Engineer: The target is nucleoside diphosphate kinase from Picosynechococcus sp.

Target sequence: MERTFVMVKPDGVQRGLVGDVIRRFEAKGFKLVGLKLVSVSRELAEQHYGVHRERPFFGSLVEFIISVPVVAMVWEGKGAIAAARKIIGATNPLEAEPGTIRGDFGVDIGRNLIHGSDGPDTAASEIALWFSESELANWEPATKAWLYE

Starting minibinder: GLPVTITVDMTKLSEKQRKELELEMYNLLKKNGIDAAQVYGDDDVEEMYKDKKGNPVLTIYLSASMDEKNVEKFVKDAEKYLKKKGYKYTVKR

Predicted starting complex, target first:
């Protein structure tokens, strides 16, 4: 079973989309392992966006993510990293397919609602950055035999 | 307003020229009152540096929700710079 990091960004929180995001991942059959509302510190934001530190837009990204509390999540399931990104949709919401979060609710690339880890290494580092071990739940859903053979 | 997309072909640009181009576009956005965070998404930002065929480009998305006067001032300034440099670009409205 694979884990991925998903975050509802300030625009998604302000638009009241948290419930719909959670529902879509649960409906896919992913196990919720971590969930919290976070007032992001500048330090955390700078670590999260660290790969963009040398880009001109780095400061703008940091200022945006700290502007409103975000909802950080960890989801577990078969192929969760790639599947979460398919549920989220293309980075530019106008190119995202109907039925994806960005395709259904997004308009502007700078207000694309949600973040999902783009690979196994990124997922591991983002989960460790945003969640302590005590914030991650260890449990077995009763639905497992109905999702997997 | 209508969304506007500027795409600059970077295929023949050196690493130094690509960095200068990105910085100049960022500075022109700021000069014209456009928040750069509204132009660059935070995940998959590298998709703005490749077209659908994988060719190196710089893509700048200007949303319909942005102030139309600010967007058109930016486009004018960006085209002036791009023409001065002889860079290939498109503007989609």
């Amino acid at each position: 079973m694979e884990r991925t990091f998903v975050m509802v960004k300030p625009d998604g929180v302000q638009r009241g989309l948290v419930g719909d995001v959670i529902r879509r991942f649960e409906a896919k059959g992913f196990k919720l392992v971590g969930l919290k509302l976070v007032s992001v510190s500048r330090e955390l934001a700078e670590q999260h966006y660290g790969v963009h530190r040398e880009r001109p837009f780095f400061g703008s990204l940091v200022e945006f993510i700290i502007s409103v509390p975000v909802v950080a999540m960890v989801w577990e399931g078969k192929g969760a990293i790639a599947a979460a990104r398919k549920i989220i949709g293309a980075t530019n919401p106008l190119e995202a397919e109907p039925g994806t979060i960005r395709g259904d609710f997004g308009v502007d690339i700078g207000r694309n609602l949600i973040h999902g880890s783009d690979g196994p290494d990124t997922a591991a580092s983002e989960i460790a950055l945003w969640f302590s071990e005590s914030e991650l739940a260890n449990w077995e859903p009763a639905t497992k035999a109905w999702l997997y053979e | 307003g209508l969304p506007v997309t500027i795409t600059v072909d970077m295929t023949k640009l050196s690493e130094k020229q690509r960095k200068e181009l990105e910085l100049e576009m960022y500075n022109l956005l700021k000069k014209n009152g456009i928040d750069a965070a509204q132009v660059y998404g935070d995940d998959d930002v590298e998709e703005m540096y490749k077209d659908k065929k994988g060719n190196p480009v710089l893509t700048i998305y200007l949303s319909a929700s942005m102030d139309e006067k600010n967007v058109e001032k930016f486009v004018k300034d960006a085209e002036k710079y791009l023409k001065k440099k002889g860079y290939k670009y498109t503007v989609k409205r």

Analyst: All structures and binding effects here are predicted from modelled interfaces, not measured.

Engineer: The first round is V45A. Binder V45, in helix 2, rests against target H52 and F57. What does shortening it do?

Analyst: Predicted binding is about the same, so the starting design remains the current lead. Alanine only grazes H52, which suggests the valine's packing is dispensable.

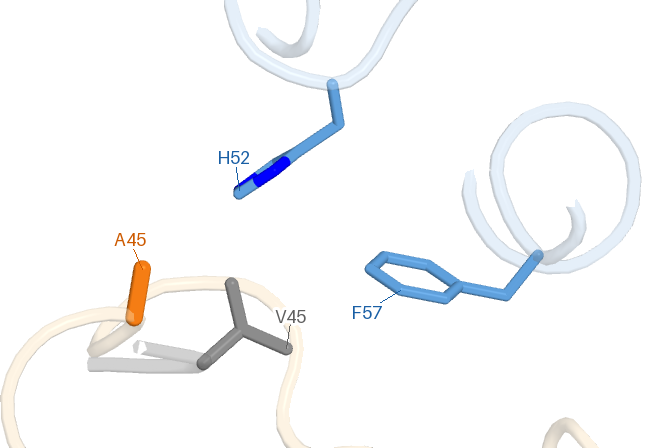
V45A beside target H52 and F57, with the old side chain gray, the new one orange and target residues blue. Each close-up shows one of several predicted models, with close polar atoms joined by dashes; the text follows the consensus of the predictions, so the two can differ.

Engineer: What about Y49F? Binder Y49, also in helix 2, lies against target R55 and hydrogen bonds to it.

Analyst: There is no real predicted change, and the mutation is not kept. Phenylalanine still lies against R55, so the hydroxyl's bond seems to add little.

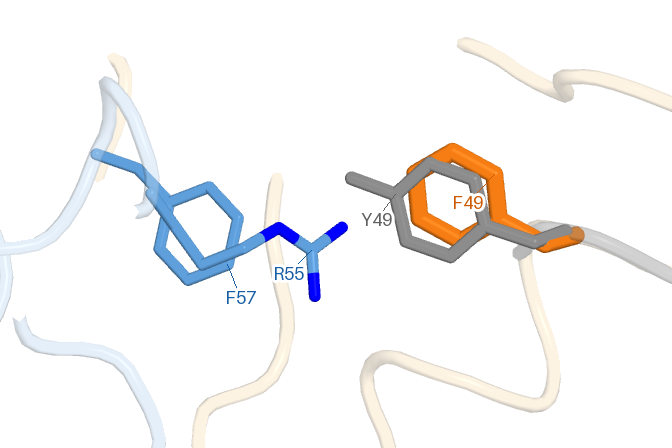
Binder Y49F with target R55 and F57.

Engineer: Binder E47, in the same helix, hydrogen bonds to target T91. How does E47L fare?

Analyst: It is a predicted loss. The binder can no longer be placed reliably, so its new contacts are unknown. Leucine's side chain cannot hydrogen bond, which may be the cost.

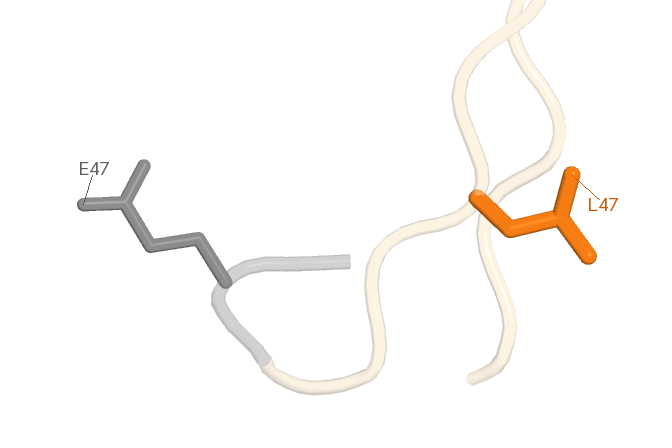
E47L, with the old binder laid onto the new pose and no target residue close enough to draw.

Engineer: In helix 1, binder Y26 sits against target P56 and F57. What happens with Y26M?

Analyst: That design is predicted to bind more weakly, and its pose is uncertain. A flat ring probably fits against proline and phenylalanine better than a flexible methionine does.

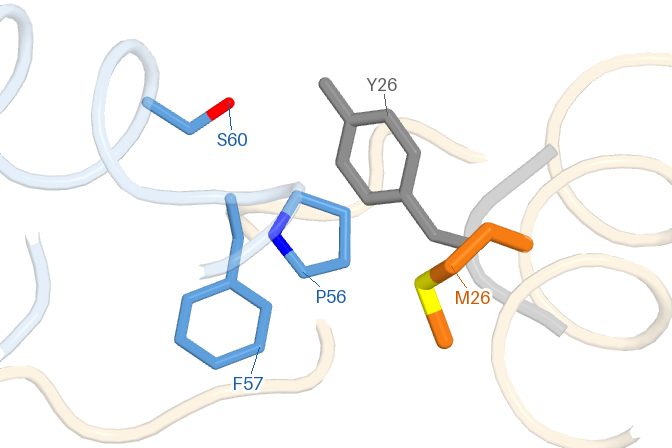
Y26M near target P56, F57 and S60.

Engineer: Binder loop residue D43 forms a salt bridge with target R102 and touches target H115. What does D43G do?

Analyst: Predicted binding holds level, and the current lead stays. Glycine only brushes target Y49 and H115, while binder D42 gains a hydrogen bond to target N112, and binder Y61 gains one to target N92. These may offset the missing salt bridge.

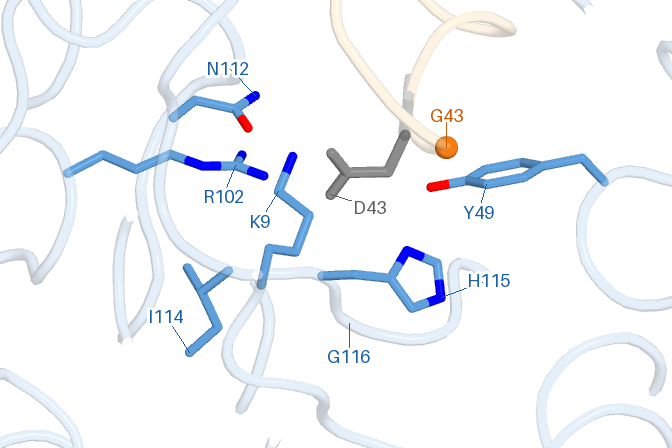
D43G among target K9, Y49, R102 and H115.

Engineer: Back at binder V45, which touches target H52 and F57, what about V45H?

Analyst: It brings neither a predicted gain nor a loss, so valine stays. The pose is too uncertain to say what histidine touches.

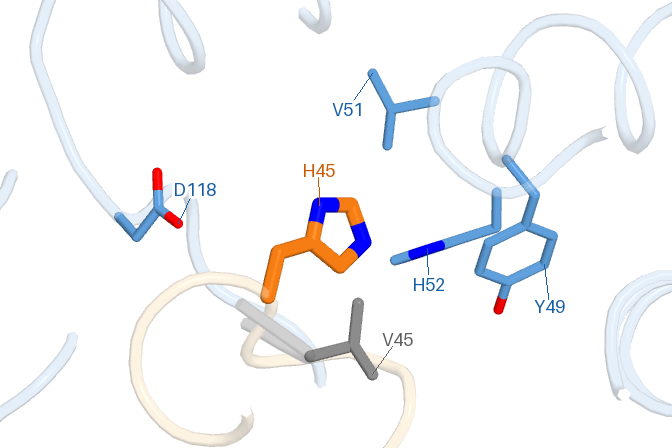
V45H near target Y49, V51, H52 and D118, with the old binder laid onto the new pose.

Engineer: Binder Y40, in the loop, leans on target F57. How does Y40F do?

Analyst: It is predicted to bind more tightly and becomes the current lead. The ring still meets F57. Binder L23 now reaches target P56 and binder Y61 reaches target L94, though binder A37 leaves target S60. Plausibly this nonpolar patch prefers a ring with no hydroxyl to bury.

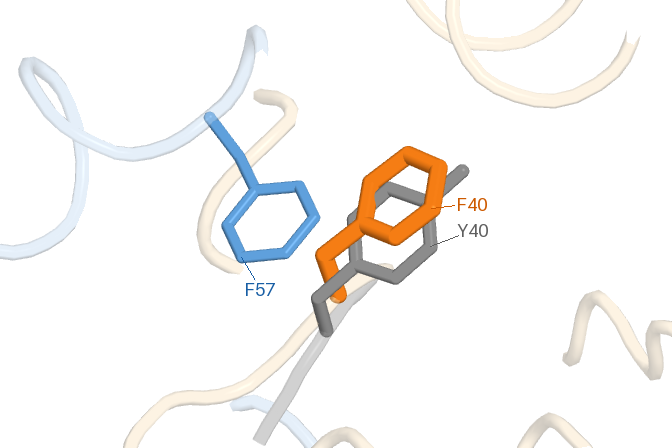
Y40F beside target F57.

Engineer: And Y26F, the same swap at the binder ring touching target P56 and F57?

Analyst: Predicted binding is essentially unchanged, so it is not adopted in this round. Both contacts persist. Set beside Y26M, this suggests the ring matters and the hydroxyl does not.

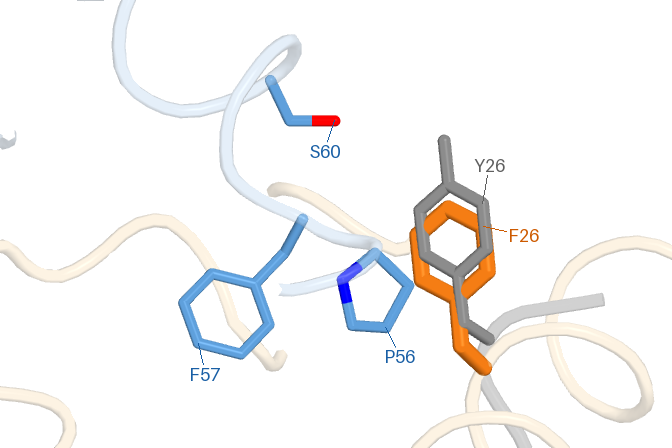
Y26F with target P56, F57 and S60.

Engineer: Next is G41S+D43S, in the binder's loop. In the current lead, G41 skims target L61, while D43 has a salt bridge to target K9 and a hydrogen bond to target H115. What follows?

Analyst: The pair is predicted to impair binding, and no dependable pose emerges. Losing the aspartate was tolerated in D43G, so lost charge may not be the whole explanation, but neither serine can be singled out.

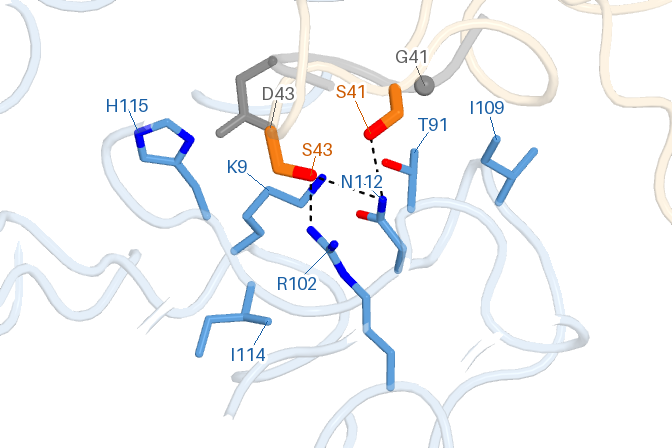
G41S+D43S among target K9, R102, I109 and H115.

Engineer: What if D43Y alone replaces that aspartate and its bonds to target K9 and H115?

Analyst: The predicted loss is large, with no trustworthy placement of the binder. Since glycine is tolerated here, the likely trouble is fitting a bulky ring into a confined polar pocket.

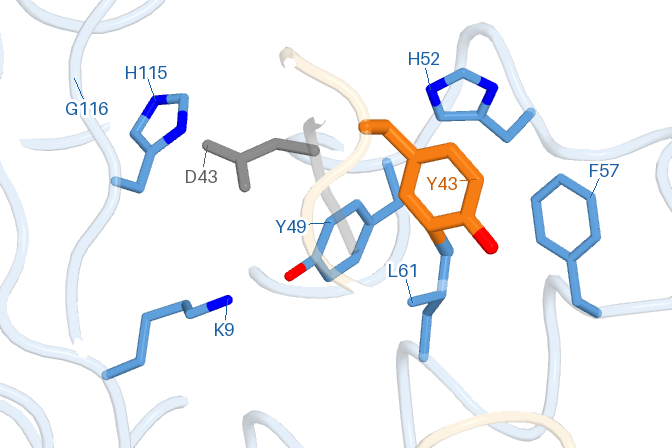
D43Y with target K9, Y49, H52 and H115.

Engineer: How about E22Y+D44R? Binder E22, in helix 1, forms a salt bridge with target R55 and touches target P56 and F57. Binder loop residue D44 pairs with target R85 and R102 and touches target T91.

Analyst: This design is predicted to bind far more weakly, and its pose is unresolved. Both mutations remove acids that pair with arginines, and D44R may add repulsion, but their shares cannot be separated.

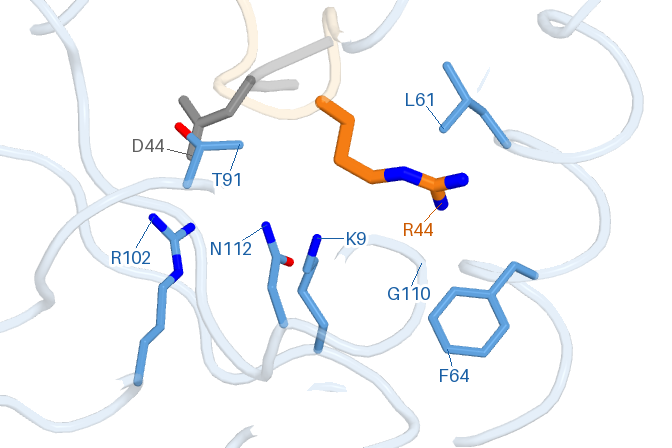
D44R among target K9, T91, R102 and N112.

Engineer: Binder D42, in that loop, forms a salt bridge with target K9 and touches target Y49. What does D42Q give?

Analyst: It gives a predicted loss. Glutamine hydrogen bonds to K9 and the backbone of target G110 and touches target I109, but binder D43 also loses its salt bridge to K9. Neutral hydrogen bonds apparently do not replace charge pairing with that lysine.

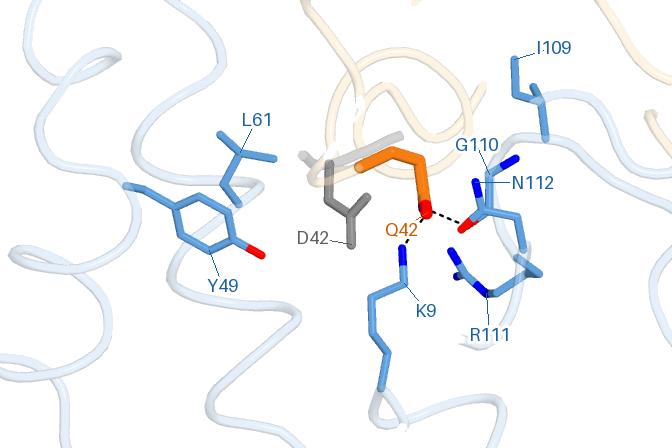
D42Q with target K9, Y49, I109 and G110.

Engineer: Now Y26F+G41A. Binder Y26 lies against target P56 and F57, and binder G41 hardly reaches target L61. How do they fare together?

Analyst: There is a slight predicted gain, and both join Y40F in the current lead. F26 keeps the ring's contacts, A41 settles against target I109, and binder A37 regains target S60. Because Y26F alone was neutral, the added methyl probably supplies the edge, alone or together with F26.

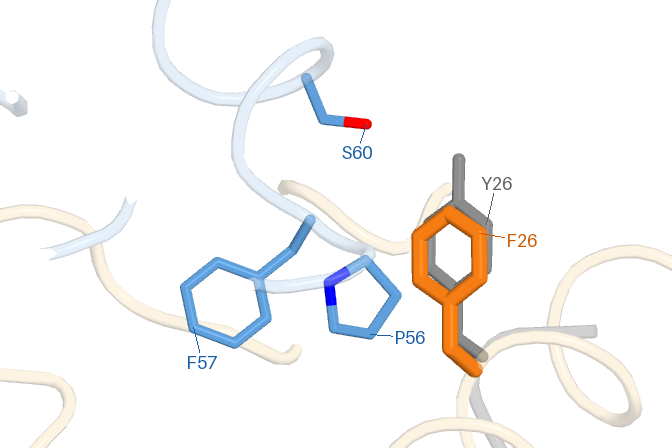
Y26F near target P56, F57 and S60.

Engineer: Binder V39, in the loop, makes only glancing contact with target I109. What about V39F?

Analyst: It is predicted to impair binding. The ring does lie against I109, but packing is lost between binder E22 and target R55, binder L23 and target P56, and binder D42 and target L61. The extra bulk may shift the binder's seating.

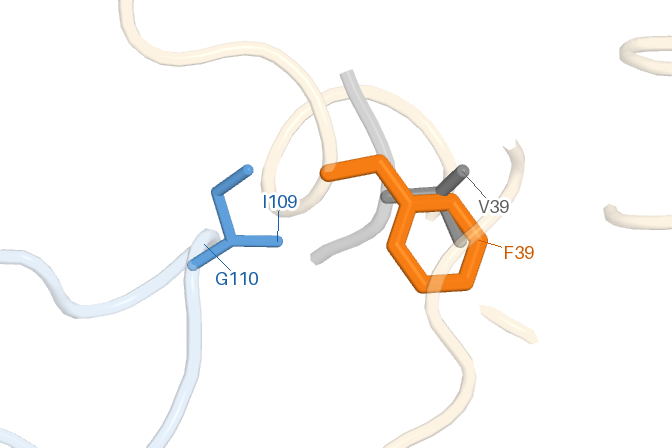
V39F beside target I109 and G110.

Engineer: And Y49Q+S65H? Binder Y49 now only brushes target R55 and F57, and binder S65, in a later loop, hydrogen bonds to target D108.

Analyst: Together they bring a predicted loss. Q49 grazes R55, and H65 trades the D108 bond for contact with target V107. Binder D42 also loses its salt bridge to target K9. Those missing polar links may be responsible, though neither mutation is isolated.

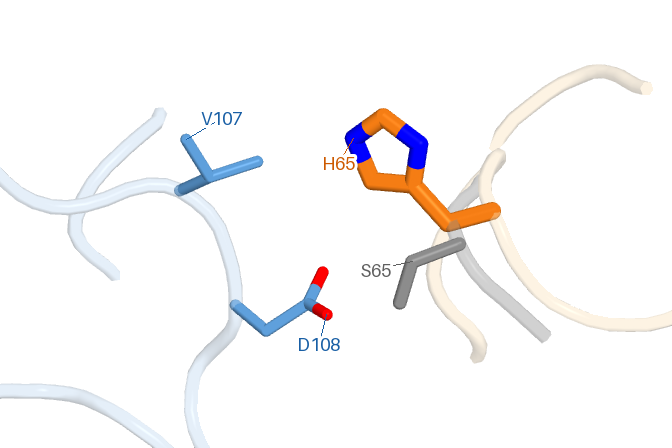
S65H with target V107 and D108.

Engineer: Binder Y61, on strand 2, rests on target N92 and I109. What does Y61W do?

Analyst: The variant is predicted to bind more weakly. Tryptophan keeps I109 but not N92, and the backbone hydrogen bond between binder Q38 and target G110 disappears. Despite new contacts elsewhere, the larger ring seems to fit less well.

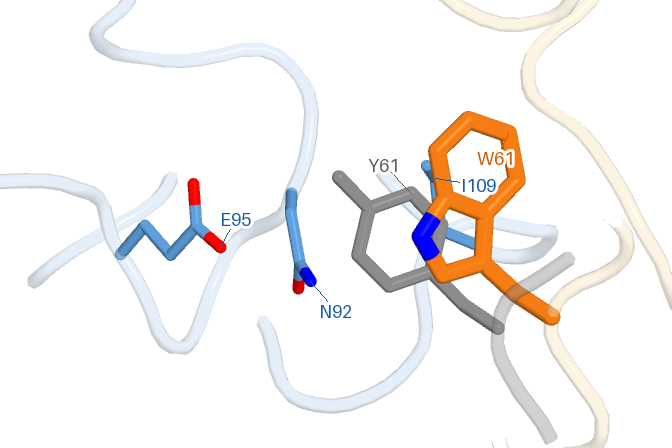
Y61W near target N92, E95 and I109.

Engineer: Binder loop residue A37 touches target S60. How does A37Q turn out?

Analyst: The result is a predicted loss. Glutamine keeps S60, reaches target F64, and hydrogen bonds to target R111 and the backbone of target G110. However, binder E22 and L23 lose their packing against target R55 and P56, so the local additions may come at the expense of helix 1.

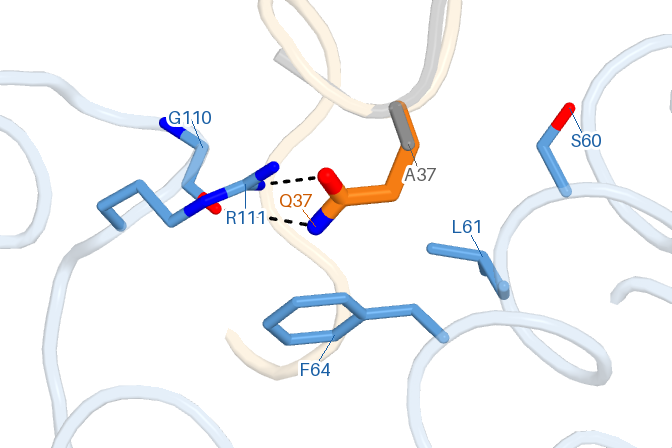
A37Q among target S60, F64, G110 and R111.

Engineer: Binder F74, in helix 3, has no consistent contact with the target. What about F74Y?

Analyst: It is predicted to improve binding greatly and joins the current lead. Tyrosine makes no steady target contact either. Binder Q38 gains packing and a hydrogen bond with target R111, and binder F40 reaches target L61, while Q38's backbone bond and some helix 1 packing are lost. The contacts do not explain so large a gain; an effect on the binder's own fold is only a possibility.

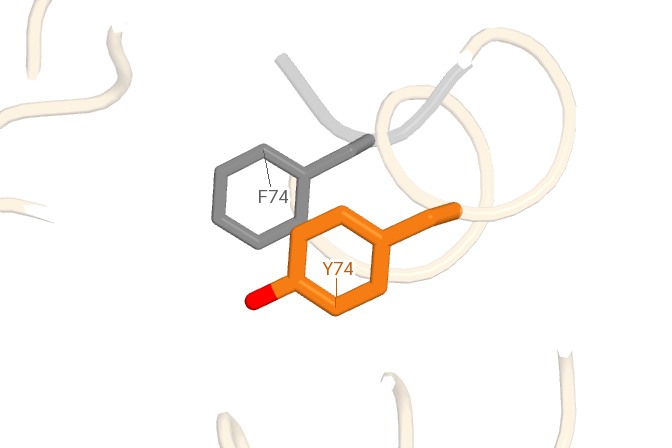
F74Y, with no target residue close enough to draw.

Engineer: Which design is best overall?

Analyst: The one carrying Y26F+Y40F+G41A+F74Y. It has a confidently modelled interface and is predicted to bind far more tightly than the start.

Its sequence is: GLPVTITVDMTKLSEKQRKELELEMFNLLKKNGIDAAQVFADDDVEEMYKDKKGNPVLTIYLSASMDEKNVEKYVKDAEKYLKKKGYKYTVKR

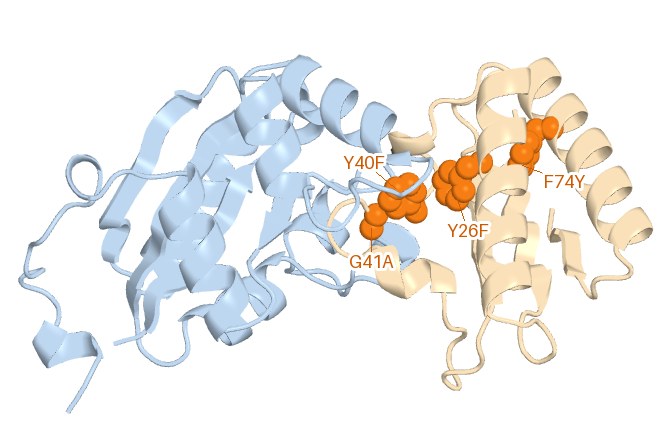
The final complex, with the target pale blue, the binder pale orange and the side chains of Y26F+Y40F+G41A+F74Y as orange spheres.

Engineer: What does this target want from a binder?

Analyst: The predictions favor an acidic loop, binder D42 to D44, in the pocket lined by target K9, R102 and H115. The case for negative charge is clearest at binder position 42, whereas 43 tolerates glycine but not tyrosine. They also favor keeping binder E47 beside target T91 and binder E22 paired with target R55, although E22 and D44 are only changed together.

Around target P56, F57 and L61, they favor aromatic rings: tyrosine or phenylalanine at binder position 26, and phenylalanine at 40. Alanine suits binder positions 37 and 41. Binder position 45 and the hydroxyl of binder Y49 are forgiving, while tyrosine is strongly preferred to phenylalanine at binder position 74, outside the interface.

The predictions argue against stripping the acids that face the target's basic residues, and against enlarging binder positions 37, 39 and 61, where new contacts come with the loss of others.